# Side-chain changes in a minibinder against a LAGLIDADG homing endonuclease

The target is a LAGLIDADG homing endonuclease, or possibly one domain of it.

Target sequence: MHLLSKFTEELKEDNYNIRYGTKIQRTAKVFSYTFWRTECEGEVFWSVQGNNSDGSTFITTQYFGPEEEAKRYQQEIILHHPEEKKIKMIYYASCVSGMNCVNISSTIVRHFKDKNNVLYFEYRLVKLKRRPYPYRML

Starting binder sequence: GFPQETVIELARRYIRSLTPEEVEILDTMPIGDALPPKYFEFEGKHYAVQIRKISDDRPLRLDLEIEQLN

Co-folded model of the target and the binder:
Amino acid sequence: MHLLSKFTEELKEDNYNIRYGTKIQRTAKVFSYTFWRTECEGEVFWSVQGNNSDGSTFITTQYFGPEEEAKRYQQEIILHHPEEKKIKMIYYASCVSGMNCVNISSTIVRHFKDKNNVLYFEYRLVKLKRRPYPYRML
Amino acid sequence: GFPQETVIELARRYIRSLTPEEVEILDTMPIGDALPPKYFEFEGKHYAVQIRKISDDRPLRLDLEIEQLN
Repeated sequence: MHLLSKFTEELKEDNYNIRYGTKIQRTAKVFSYTFWRTECEGEVFWSVQGNNSDGSTFITTQYFGPEEEAKRYQQEIILHHPEEKKIKMIYYASCVSGMNCVNISSTIVRHFKDKNNVLYFEYRLVKLKRRPYPYRML
Repeated sequence: GFPQETVIELARRYIRSLTPEEVEILDTMPIGDALPPKYFEFEGKHYAVQIRKISDDRPLRLDLEIEQLN
């Protein structure tokens, strides 16, 4: 039996294909780089969470389709306070290269990490609706 | 750690280098195992980049490990 030959019908559904707007729970340790793949309705996204030397945390999501289409997609990060369930921070970033980074300030990281230096957040991909008409183009 | 733009670019290059076979291995390999490192040059520096499985969650979670070689 080959490790690669354990392919099953479940792999057709395959690489965790989800719907846009679905919230996915994530954790991040303040001192590591975490990496994940999300497949939404046939589109592929890869995300990286990392930490800067100033104590801030970043999360970036890359759309792996045509670059001109990246503007249709937005990541949403909902950061949860470890003790006060009503307290949360919501961050947005486009999936367009160069604009696709959420930055969480070191002050927020310090207040939102738990005693094990873990941040708790929800991640979701949102497909933006086409603007009905660009009435401010000039 | 590394500058944020370096981590982002190395991650992007790593992902785009994955073969279908490597993707299948990620789905089935044990937690704690890693794929072999891949090597990249960026802005005059050389890096070894490797991913390690940290959960069976869906979507799959991995650690990205980066070492500067020079």

All structures and binding outcomes here are computed predictions, and none has been measured in an experiment.

## The binder's N-terminal loop and third strand

The first mutant carries F2M, and its predicted grip on the target loosens. Binder F2 sits in the N-terminal loop and only grazes target Y33, yet with methionine there the binder can no longer be placed reliably. The aromatic ring may help organize this end of the chain, but so light a contact does not explain the loss.

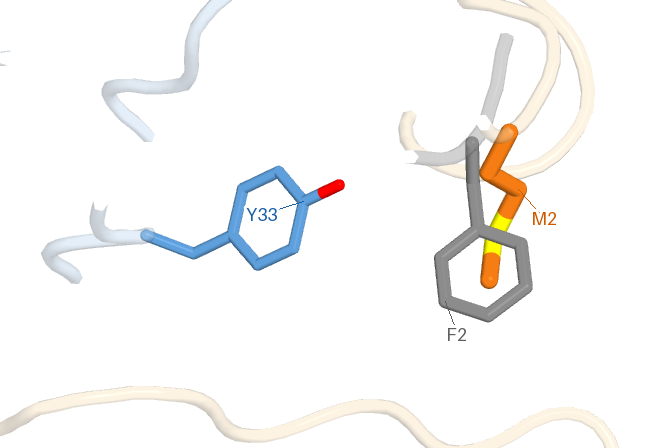
F2M overlaid on the parent pose near target Y33, with the old side chain in gray, the new one in orange and the target in blue. Dashes in these pictures mark polar contacts in a single prediction; some don't hold up in repeat predictions, and the text doesn't count them.

The modelled outcome of R61L, in the third strand, is a large gain in binding. Binder R61 lies against target R26, which brings like charges together. With leucine the pose shifts and the new side chain rests on target W36. Binder R12 also reaches target F64, while binder R58 leaves target Y16. The likely benefit is that a repulsion gives way to a nonpolar contact with an aromatic ring. This mutant becomes the parent sequence.

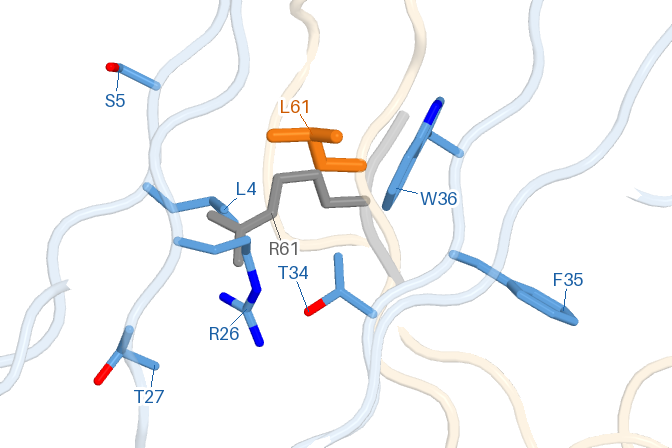
R61L, with target residues including R26, T34, F35 and W36.

## Target F35 and the binder's flanking loops

Following I15W, in the first helix, the complex shows impaired binding in the prediction. Tryptophan touches the same target residues as isoleucine, F35, W46 and F64, but the binder moves. Despite new contacts elsewhere, binder Q4 loses a hydrogen bond to target N103 and binder R12 comes off target F64. The indole is probably too bulky to sit against this aromatic patch without displacing the helix.

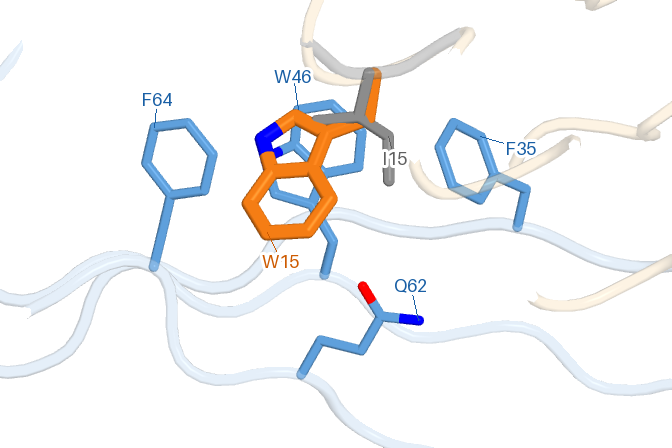
I15W beside target F35, W46, Q62 and F64, with the parent binder overlaid on the new pose.

With L62H, in the third strand, computed binding comes out weaker than for the parent sequence. Histidine keeps both the backbone hydrogen bond and the packing that leucine has with target F35. The pose changes, however: binder D27 gains a salt bridge to target R37, while binder R12 and R16 both lose target F64. The cost may lie in that repositioning, since the local contacts are preserved.

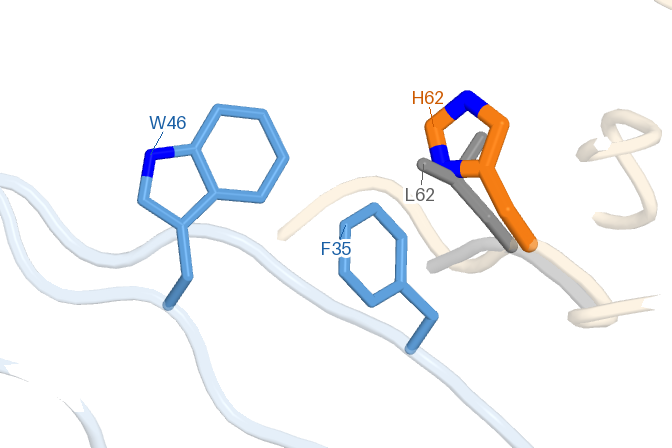
L62H next to target F35 and W46.

The next mutant combines F2Y, R12K and L60R, and its predicted grip loosens sharply. In the parent sequence, binder F2 makes a backbone hydrogen bond to target Y33, and binder R12, on the first helix, lies against target Q62 and F64. Binder L60, in the loop before the third strand, brushes target F35, W36 and R37. The mutant has no dependable pose to compare. An arginine near target R37 could introduce repulsion, but the blame cannot be assigned to any one mutation.

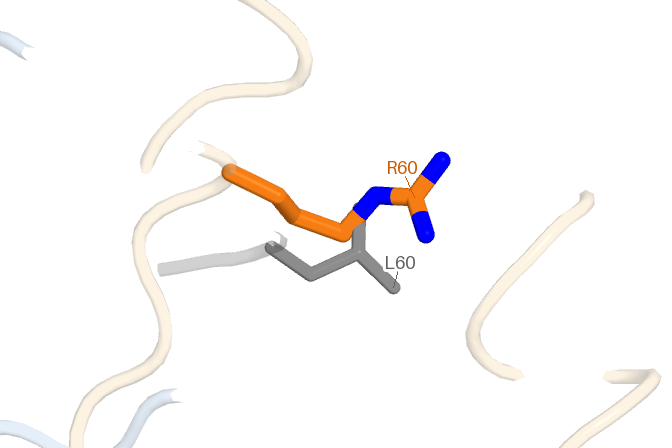
L60R overlaid on the parent pose, with no target residue near enough to be drawn.

The computed outcome of P59W is a loss of binding. Binder P59, in that same loop, makes only glancing contact with target T22, W36, R37 and T38. Tryptophan settles against target F35 and W36, and its backbone hydrogen-bonds to that of F35. Binder L62 loses both its hydrogen bond and its packing with that residue. The new contacts therefore seem to come at the price of the original strand pairing.

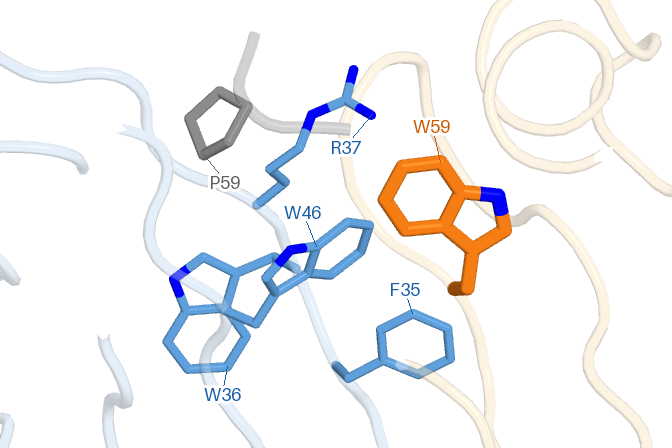
P59W with target F35, W36, R37 and W46, the parent binder superimposed on the new pose.

Following P59A, the modelled complex shows severely impaired binding. Alanine only skims target R26 and R37. In the shifted pose, binder L60 gains a backbone hydrogen bond with target R37, but binder Q4 and R12 lose target N103 and F64, respectively. These exchanges hardly account for so large a drop. Proline restricts the backbone, so it may hold a loop shape that alanine does not. The parent sequence still carries only R61L.

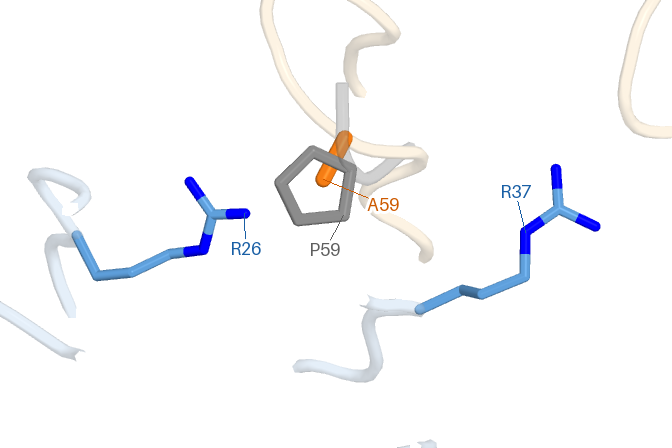
P59A near target R26 and R37, with the parent binder overlaid on the new pose.

## The aromatic face of the target's sheet

With I51V, L60P and L62H together, predicted binding comes out stronger than for the parent sequence. Binder V51, in the second strand, keeps isoleucine's contact with target F35, and binder H62 keeps leucine's packing and backbone hydrogen bond there. Binder P60 trades leucine's light contacts for a seat on target Y16. As the pose adjusts, binder A11, V23 and L26 meet target V48, R37 and W46, respectively, and binder R12 leaves target F64.

Because L62H alone is unfavorable, the gain presumably depends on one or both of its companions, perhaps through a stiffer loop or more room around target F35. All three mutations pass into the parent sequence.

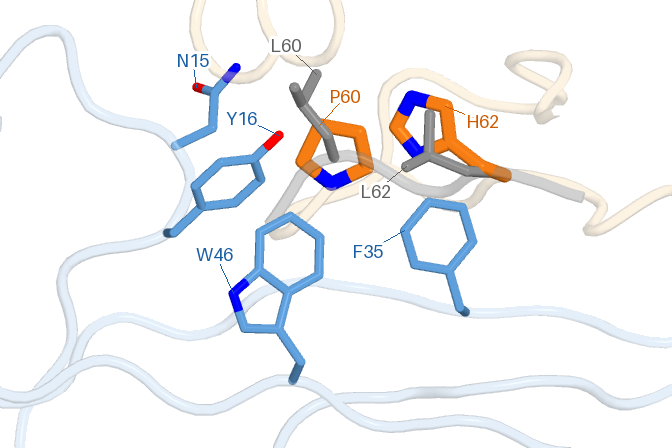
L60P and L62H with target N15, Y16, F35 and W46.

The modelled grip of the I15A mutant on the target tightens. In this parent, binder I15 touches target W46 and F64, whereas alanine reaches target F35 as well. Binder A11 and Y14 also come onto that ring, although binder H62 gives up its packing there, and binder L26 and D27 lose target W46 and Y16, respectively. A small side chain probably lets the helix lie closer to the sheet, which would also fit the poor result with tryptophan. I15A is carried forward.

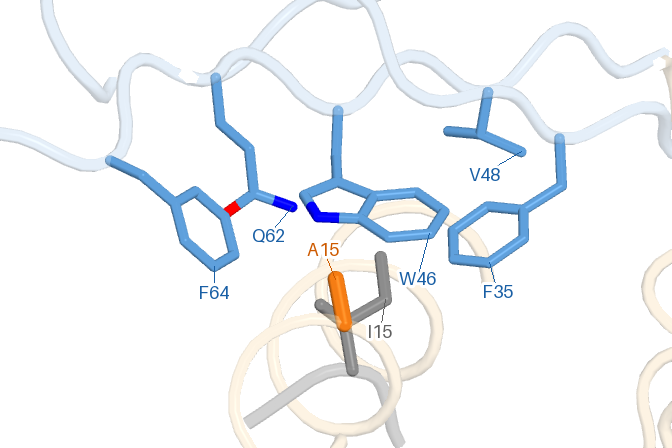
I15A among target F35, W46, V48, Q62 and F64.

The predicted outcome of combining A11Y, A15Y and V51F is a heavy loss of binding. In the parent sequence all three binder positions touch target F35, with A11 also against target V48 and A15 against target W46 and F64. The mutant yields no trustworthy docked arrangement. Adding large rings to this closely fitted region probably overfills it, although their separate effects are unknown.

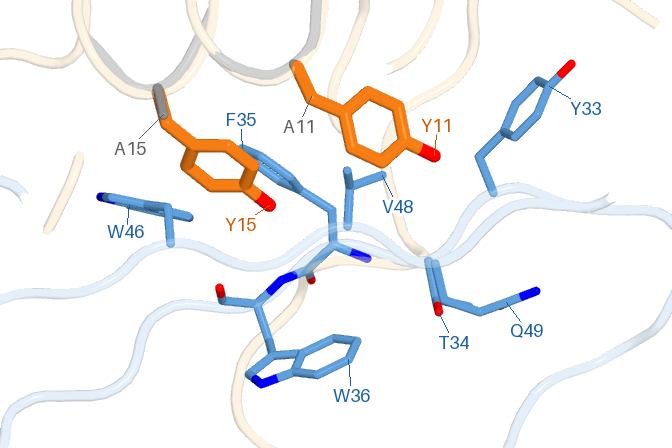
A11Y and A15Y overlaid on the parent pose, with target residues including Y33, F35, W46 and V48.

## The binder's loops and second helix

Following P59Y, the complex shows essentially unchanged binding in the prediction. Binder P59 now lies against target I24, R26 and R37, with a backbone hydrogen bond to R26. Tyrosine instead leans on target Y16, the pose shifts, and binder L61 loses contact with target R26. The new aromatic contact may offset those losses. With binder P60 next door, the loop may also depend less on P59 than it does in the earlier background. The parent sequence keeps proline.

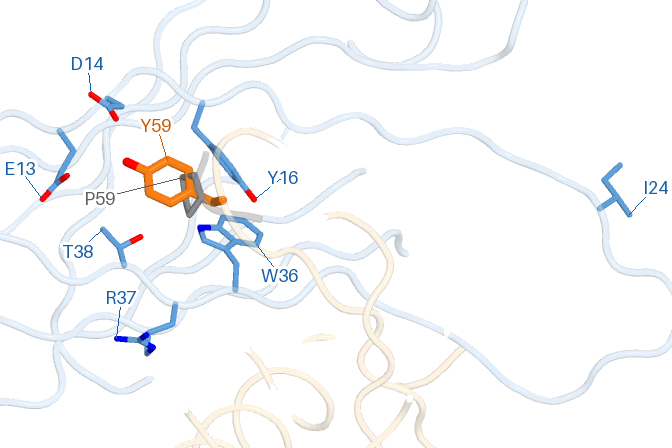
P59Y with target residues including Y16, I24, W36 and R37.

With T28L, P30H and R58Q, computed binding comes out about equal to that of the parent sequence. Binder positions 28, in the second helix, and 30, in a loop, make no lasting contact with the target before or after. Binder R58, also in a loop, grazes target Y16, I24 and R26, and glutamine still grazes the latter two. There seems to be little at stake here, and none of these mutations is kept.

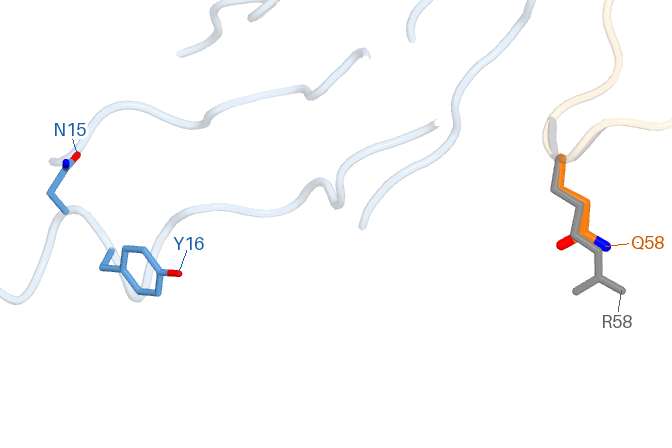
R58Q near target N15 and Y16.

## The first helix beside target Q62 and F64

The predicted grip of the R12Q mutant neither tightens nor loosens. Binder R12 rests against target Q62, and glutamine preserves that contact while adding a hydrogen bond to it. Such a bond often brings little net benefit because it replaces bonds to water, which may be the case here. Arginine stays.

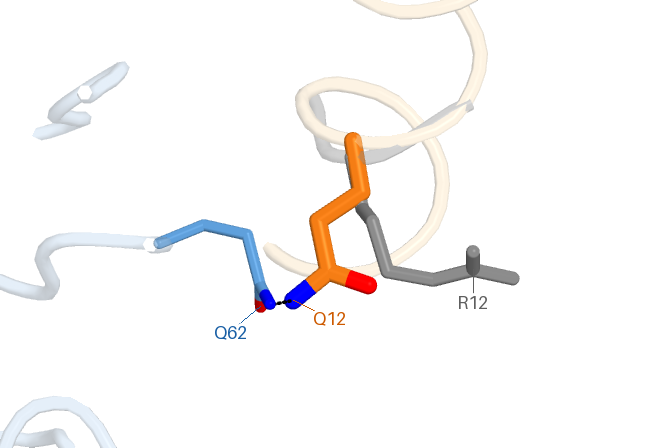
R12Q beside target Q62.

The expected outcome of R16K is no real change in binding. Binder R16 hydrogen-bonds to the backbone of target Y63 and lies against target F64. Lysine loses the hydrogen bond but keeps the contact with the ring. This suggests that the bond is dispensable and that either long side chain can cover target F64. The mutation is not retained.

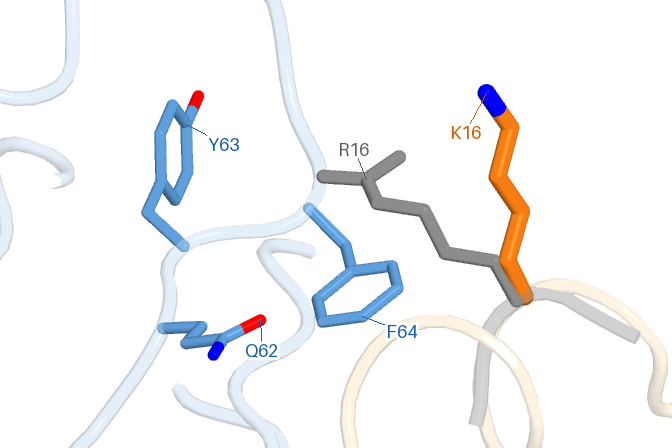
R16K with target Q62, Y63 and F64.

## The paired strand and the loop after the second helix

Following L64I, in the third strand, modelled binding is much the same. Both residues pair with the backbone of target Y33 and press against target Y33 and F35, although binder F2 loses its packing with target Y33 in the mutant. Isoleucine is similar to leucine in size and well suited to a strand, so it plausibly does the same job. Leucine remains in the parent sequence.

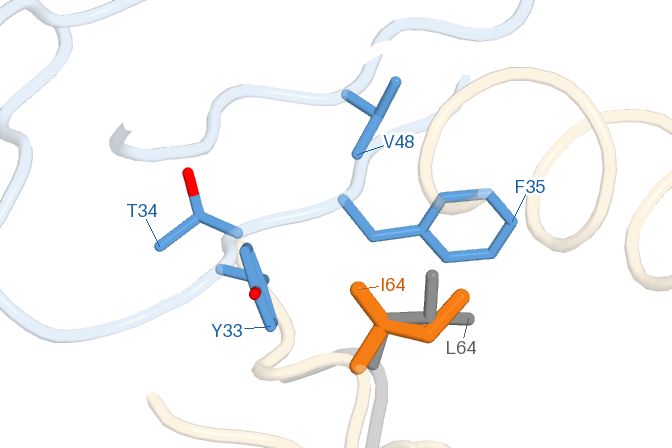
L64I with target Y33, T34, F35 and V48.

With P30Y, predicted binding comes out roughly level with the parent sequence. Neither proline nor tyrosine holds a persistent contact with the target from this binder loop, so the added ring apparently has nothing to work against. The mutation is not carried forward.

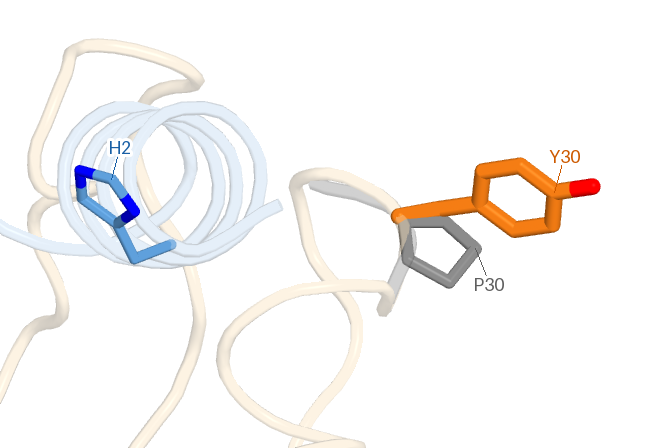
P30Y with target H2.

## What the target asks of a binder

The best design of the series carries I15A, I51V, L60P, R61L and L62H. It is predicted to bind far better than the starting design, and its interface is modelled with confidence.

Final binder sequence: GFPQETVIELARRYARSLTPEEVEILDTMPIGDALPPKYFEFEGKHYAVQVRKISDDRPPLHDLEIEQLN

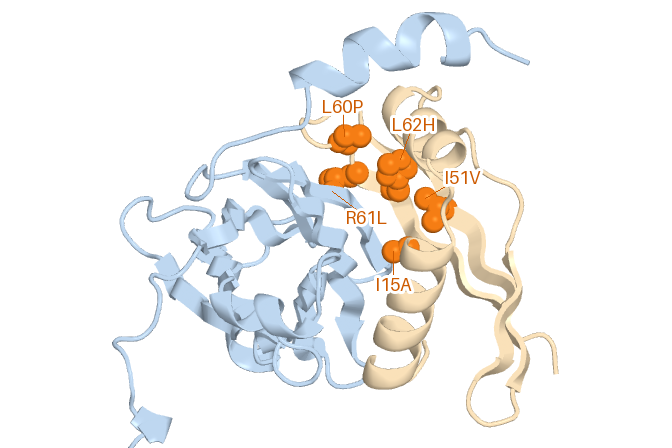
The whole final complex, with the target in pale blue, the binder in pale orange and the side chains that differ from the start as orange spheres.

The predictions favor a helix lying close against the target's sheet. Binder V7 and I8 supply aliphatic contacts to target F58, while A11, Y14 and A15, joined by V51 from the second strand, gather around target F35. Position 15 does best with the small alanine. Polar side chains flank this core: binder Q4 hydrogen-bonds to target N52 and N103, and binder R12 and R16 cover target Q62 and F64, with glutamine at 12 or lysine at 16 serving about as well.

The favored designs also pair a strand with the target, through the backbones of binder positions 62 and 64 and target F35 and Y33. Position 64 accepts leucine or isoleucine, whereas histidine at 62 is supported only in the company of V51 and P60. Position 61, between target R26 and W36, favors nonpolar leucine over positively charged arginine. In the preceding loop, binder D57 forms a salt bridge with target R26, and proline suits position 59, with tyrosine comparable in the final background.

The predictions argue against placing a positive charge at binder position 61, crowding target F35 with large rings, and, at least in the backgrounds tried, introducing F2M, P59A or P59W. Changes at binder positions 28 and 30, which have no steady partner on the target, are expected to offer little.